# Designing a minibinder against arsenate reductase

Target, arsenate reductase: MSITIYHNPACGTSRNVLALIRNSGEEPRVVEYLRTPPTRDELVDLIRRMGIGARGLLREKGTPYAELGLGDPGRTEDELIDAMMRHPILINRPIVVTPLGVKLCRPSETVLDILPTPQQGAFSKEGGEQVVDARGRRVIPENPA

Starting binder: SEEFVKKLIVEFFKNYYLDNQDDAFEIFIYYYSKVVGGYPSAEETEEYRKIFKKYYKYYKKYYKKHRGGKKKKKFFNQ

All structures and effects here come from a structure prediction model and may not reflect real binding.

## Helix 2 and the outlying contacts

Binder F25 rests against target A10, while binder E46 has no lasting contact. Where does the F25L/E46I mutant stand against the baseline, the starting design?

Prediction: Far behind. The model cannot place it reliably. Leucine may cover A10 less well than an aromatic ring, though either change could be responsible.

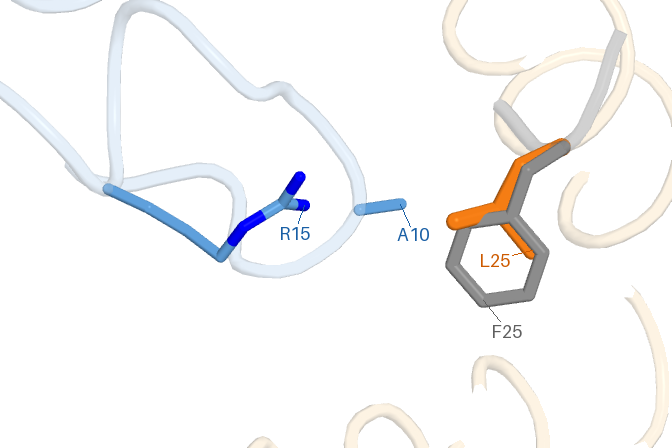
F25L near target A10 and R15, with the old side chain gray, the new one orange and target residues blue. Each close-up shows one of several predicted models, with close polar atoms joined by dashes; the description keeps to bonds found in a majority of the models.

Binder S41 grazes target E32 and R35, E46 is free, and F76 lies against target G62. With S41Y, E46I and F76L, should we expect improvement?

Prediction: No meaningful change. Y41 contacts and hydrogen-bonds to R35, but binder Y39 stops packing there, perhaps an even trade. L76 still meets G62. Tolerance of E46I here casts suspicion on F25L.

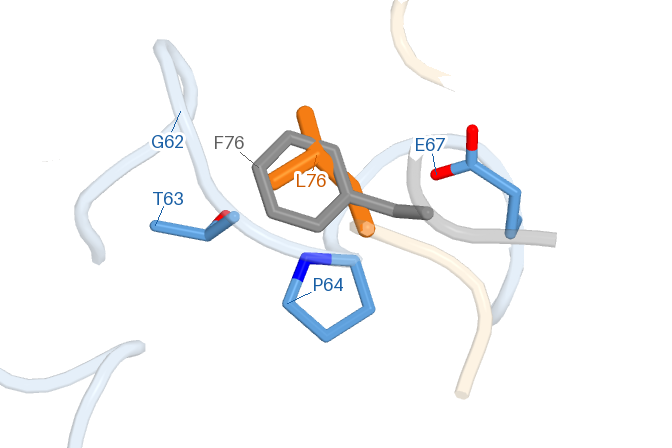
F76L beside target G62, T63, P64 and E67.

Binder Y62 has no target partner, S41 skims the surface, and F76 covers target G62. Are S41I, Y62K and F76K tolerated?

Prediction: No, affinity is lost. I41 adds little and K76 leaves G62, but the cost cannot be assigned to one change.

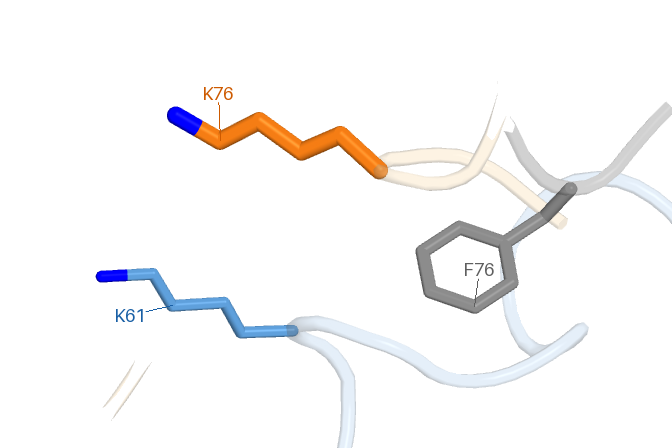
F76K near target K61, with the old binder superimposed on the new pose.

## Helix 3 and the Y39 loop

In helix 3, binder A42 meets target P9, and T45 meets P9 and A10. Is A42S/T45N, together with F76K at the G62 contact, an improvement?

Prediction: No, a large step backward, with no dependable binding mode. More polar side chains may suit this nonpolar patch poorly.

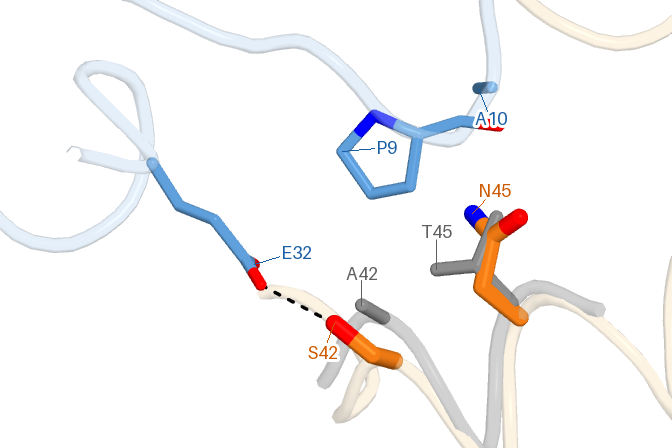
T45N and A42S near target P9, A10 and E32.

Binder Y39 leans on target L34 and R35, with a backbone hydrogen bond to R35. Is Y39F, plus E46M at the free site and F76W over G62, a gain or a loss?

Prediction: Seemingly a loss. F39 keeps its contacts, M46 reaches target R15, W76 spreads onto T63 and P64, and binder P40 gains a backbone hydrogen bond to R35. These contacts do not explain the decline.

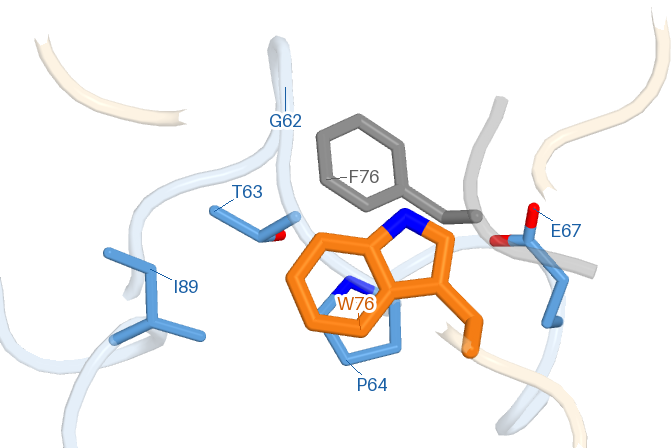
F76W beside target G62, T63, P64, E67 and I89.

Binder D22 forms a salt bridge with target R15, Y30 rests on target I89, and Y39 on L34 and R35. Do D22M, Y30T and Y39F make a better or worse binder?

Prediction: A much worse one, whose position is uncertain. Methionine cannot form the salt bridge, and threonine may be too short to reach I89.

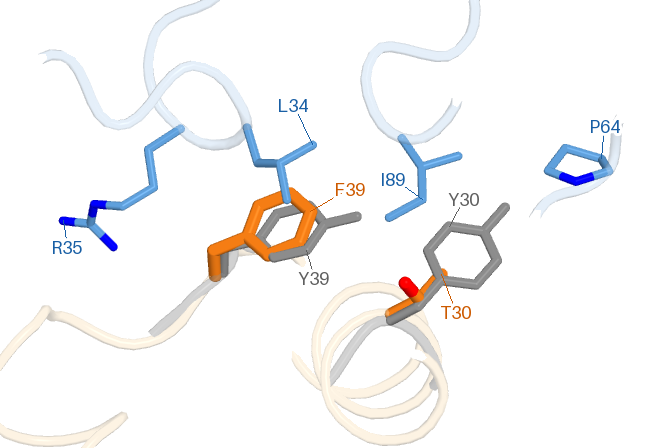
Y39F and Y30T overlaid on the earlier pose, near target L34, R35, P64 and I89.

Binder A42 sits against target P9, and N77 brushes target E67. Where does A42Y/N77H stand against the baseline?

Prediction: Far behind. Y42 touches target H7 as well as P9, while H77 has no steady partner. The ring may crowd a site suited to something small.

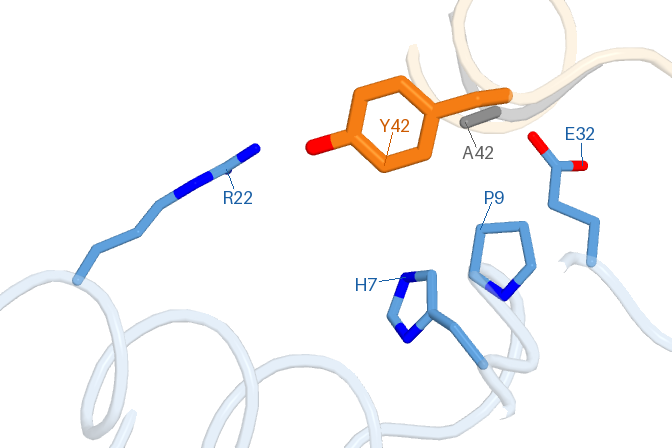
A42Y among target H7, P9, R22 and E32.

## Helix 4 and the free end of helix 3

Binder Y62 and G68 lack target contacts, whereas F76 meets target G62. Should Y62K, G68K and F76K improve the binder?

Prediction: No, expect little change. None of the lysines holds the target, so the F76 contact seems dispensable. The earlier S41I/Y62K/F76K decline may therefore stem from S41I, unless G68K compensates here.

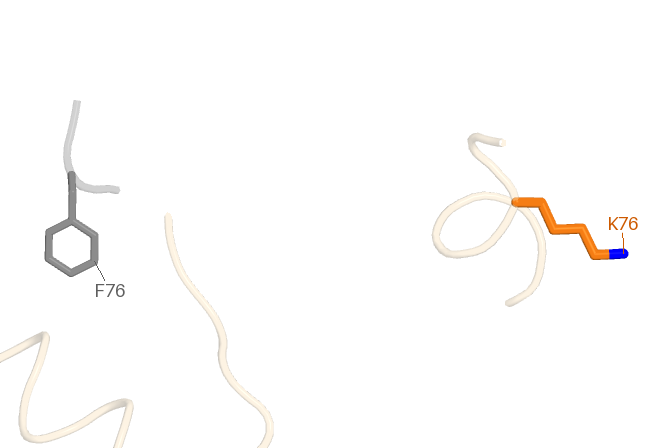
F76K with the old binder superimposed on the new pose and no target residue close enough to show.

## Around target A10 and P9

Binder E26 forms salt bridges with target R59 and R93, hydrogen-bonds to N8, and touches A10 and C11. Is E26M tolerated alongside Y30L at the I89 contact and S41Q near R35?

Prediction: No, affinity falls sharply and docking becomes unreliable. Losing the carboxylate between the arginines is a plausible cause, though it is not isolated.

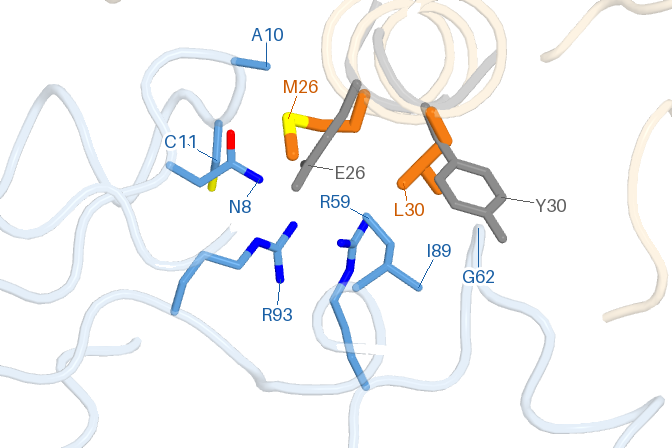
E26M and Y30L overlaid on the earlier pose, near target N8, R59, I89 and R93.

E26Q alters that same glutamate, and T45Y replaces the binder threonine against target P9 and A10. Is this mutant an improvement?

Prediction: No, a major step backward, without a trustworthy placement. Glutamine keeps glutamate's shape but lacks its charge, and tyrosine may not fit threonine's space.

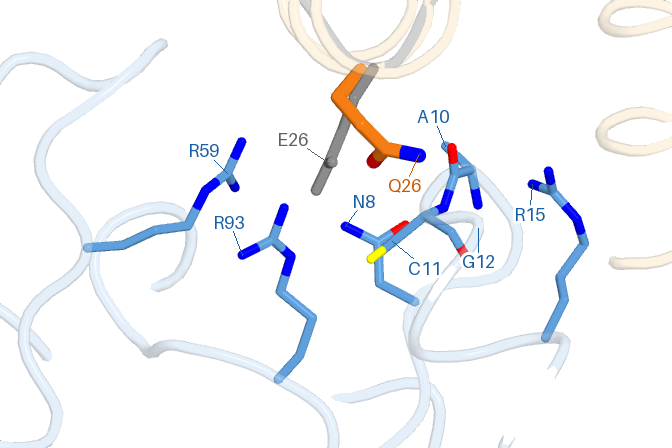
E26Q overlaid on the earlier pose, near target N8, C11, R59 and R93.

Binder F25 and I29 both press against target A10. Is F25M/I29F a gain or a loss?

Prediction: Seemingly a heavy loss, with no convincing complex. Both positions stay hydrophobic, so shape probably matters here too.

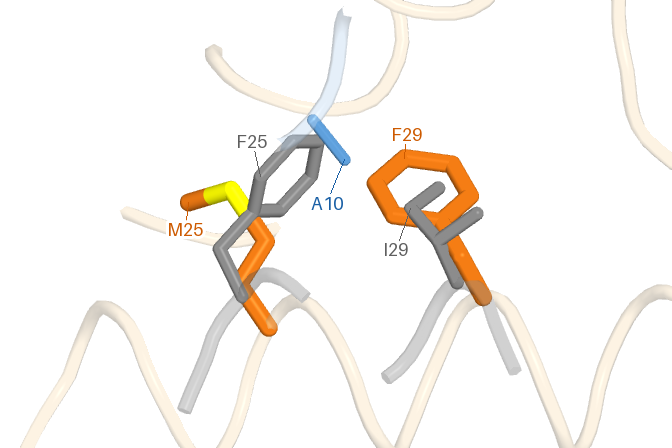
I29F and F25M around target A10.

Binder S41 lightly meets target E32 and R35, and A42 abuts P9. Does S41A/A42E make a better or worse binder?

Prediction: Much worse, and its placement is doubtful. Glutamate may crowd P9 and repel target E32.

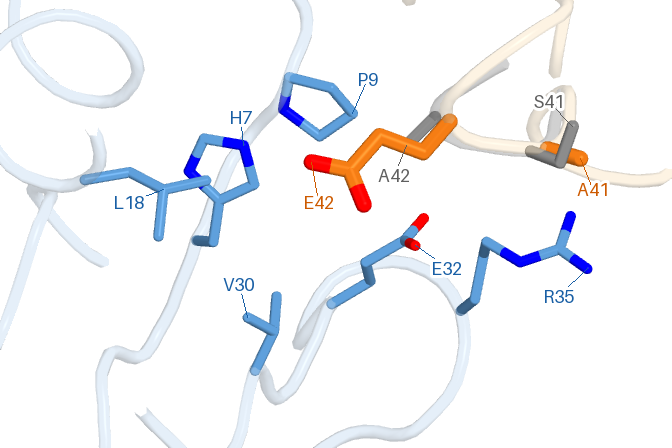
A42E and S41A overlaid on the earlier pose, near target P9, E32 and R35.

Binder D23 forms a salt bridge with target K61, E26 pairs with R59 and R93, and Y30 meets I89. Where does D23Y/E26N/Y30M stand?

Prediction: Far behind the baseline, with no settled binding mode. Removing both acids probably leaves this basic patch poorly matched.

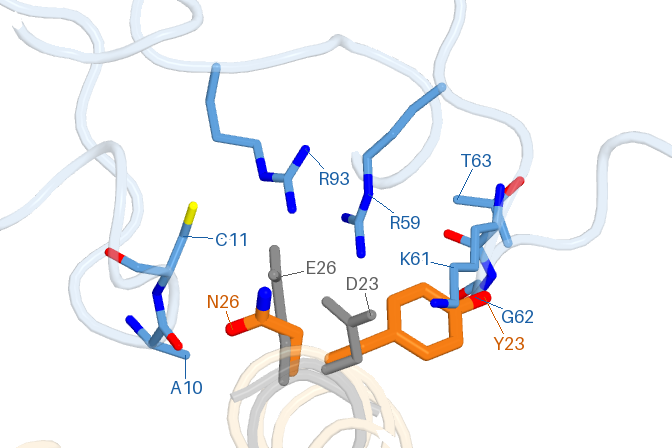
E26N and D23Y overlaid on the earlier pose, near target R59, K61 and R93.

Binder I27 lies on target G62, E26 engages the arginines, and A42 touches P9. Should E26Q, I27F and A42R bring improvement?

Prediction: No, expect a steep decline. The model finds no reliable fit. Lost charge at 26 and added bulk at 27 and 42 could each contribute.

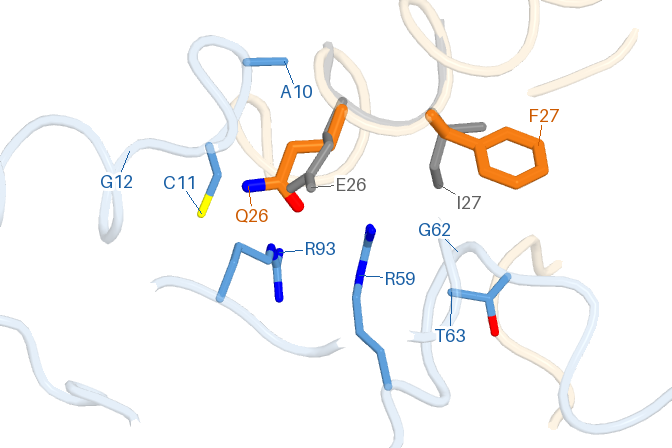
E26Q and I27F overlaid on the earlier pose, near target R59, G62 and R93.

Binder F25 covers target A10, while S41 skirts E32 and R35. Are F25V and S41V tolerated?

Prediction: No, much affinity is lost and the complex is ill defined. Valine may leave a gap where the ring was, although S41V could also matter.

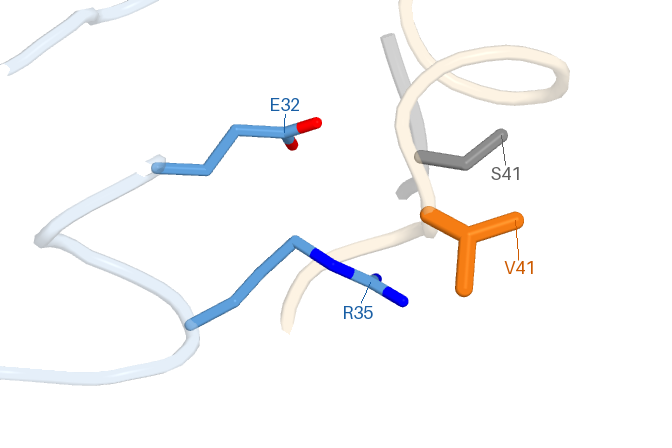
S41V overlaid on the earlier pose, near target E32 and R35.

F25Q alters the binder's A10 contact, I27V its G62 contact, and E46Y a residue with no steady partner. Is this an improvement?

Prediction: No, a long step backward, again without credible docking. Every mutant replacing F25 fares badly, suggesting that its ring matters.

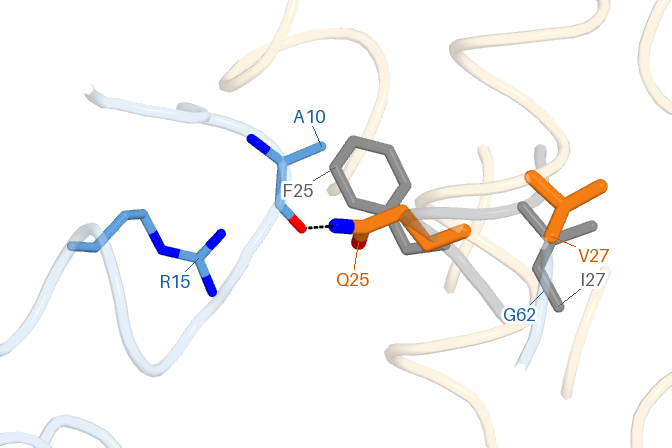
F25Q and I27V near target A10, R15 and G62.

## The binder's loops and their neighbors

Binder Y16 sits in a loop without target contacts, A42 meets target P9, and F76 meets G62. Is Y16N/A42S/F76K a gain or a loss?

Prediction: Seemingly a wash. N16 stays free, S42 keeps P9 and hydrogen-bonds to target E32, and K76 only grazes K61. Serine apparently fits, making T45N the likelier cause of the A42S/T45N/F76K decline.

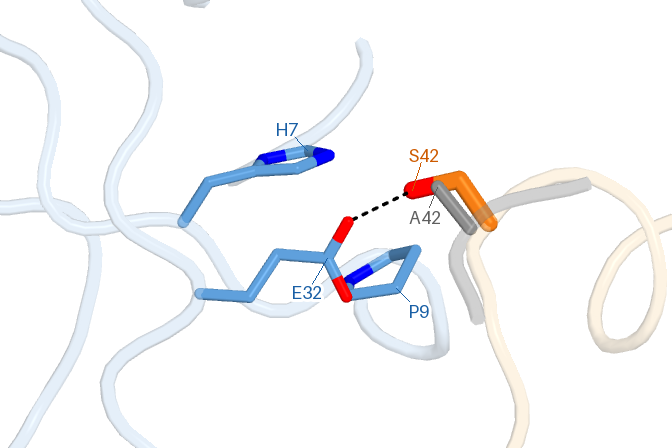
A42S beside target H7, P9 and E32.

Binder loop residue L18 has no lasting contact, D23 pairs with target K61, and I27 touches G62. Do L18E, D23E and I27A make a better or worse binder?

Prediction: A better one, which becomes the baseline. E18 gains a salt bridge to K61, E23 keeps that pairing, and A27 releases G62. Extra negative charge around the lysine plausibly helps, though no change is tested alone.

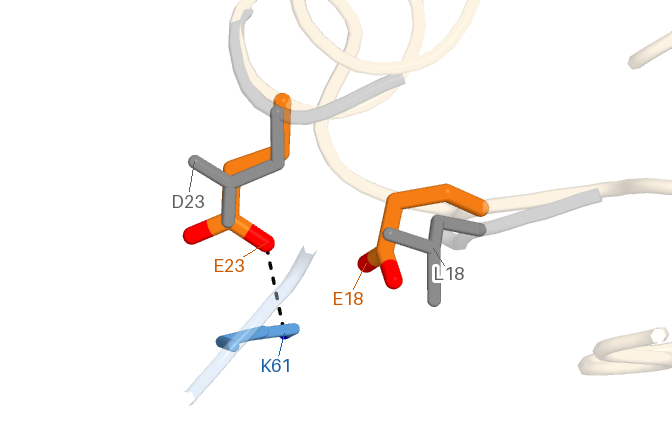
D23E and L18E around target K61.

Binder Y16 remains free, and S41 still brushes target E32 and R35. Where does Y16N/S41T stand against this new baseline?

Prediction: Ahead, so both changes are kept. N16 and T41 contact the target much as their predecessors did. Binder A42 gains a backbone hydrogen bond to E32, while E23 stops packing against K61 but retains the salt bridge. A subtle repositioning may explain the gain.

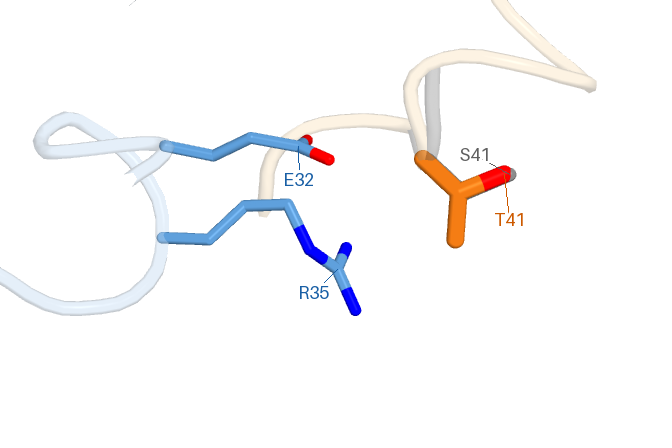
S41T near target E32 and R35.

## What the target wants

The best design carries Y16N, L18E, D23E, I27A and S41T. It has a confidently modelled interface and is predicted to bind far better than the start.

Final binder: SEEFVKKLIVEFFKNNYEDNQDEAFEAFIYYYSKVVGGYPTAEETEEYRKIFKKYYKYYKKYYKKHRGGKKKKKFFNQ

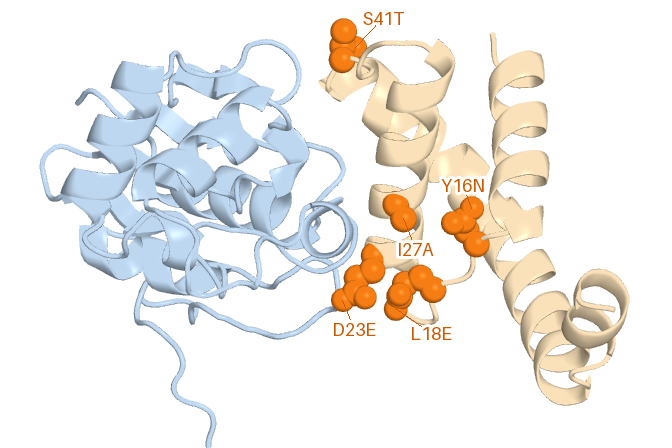
The final complex, with the target pale blue, the binder pale orange and changed side chains as orange spheres.

The predictions favor acidic binder residues facing the target's basic ones: E26 at R59 and R93, D22 at R15, and E18 and E23 at K61. Binder R49 supplies the reverse pairing with target E126.

They also favor closely fitted packing: binder F25 and I29 on target A10, T45 on P9 and A10, and a small alanine or serine at 42 against P9. Aromatic Y30 covers target I89, while Y39 rests on L34 and hydrogen-bonds through its backbone to R35. The side chains at binder 27 and 76 need not touch G62.

Since the changes come in groups, individual roles remain inferences. The predictions argue against neutralizing E26, replacing F25 or T45, putting large residues at 42, or assuming that more contacts mean tighter binding.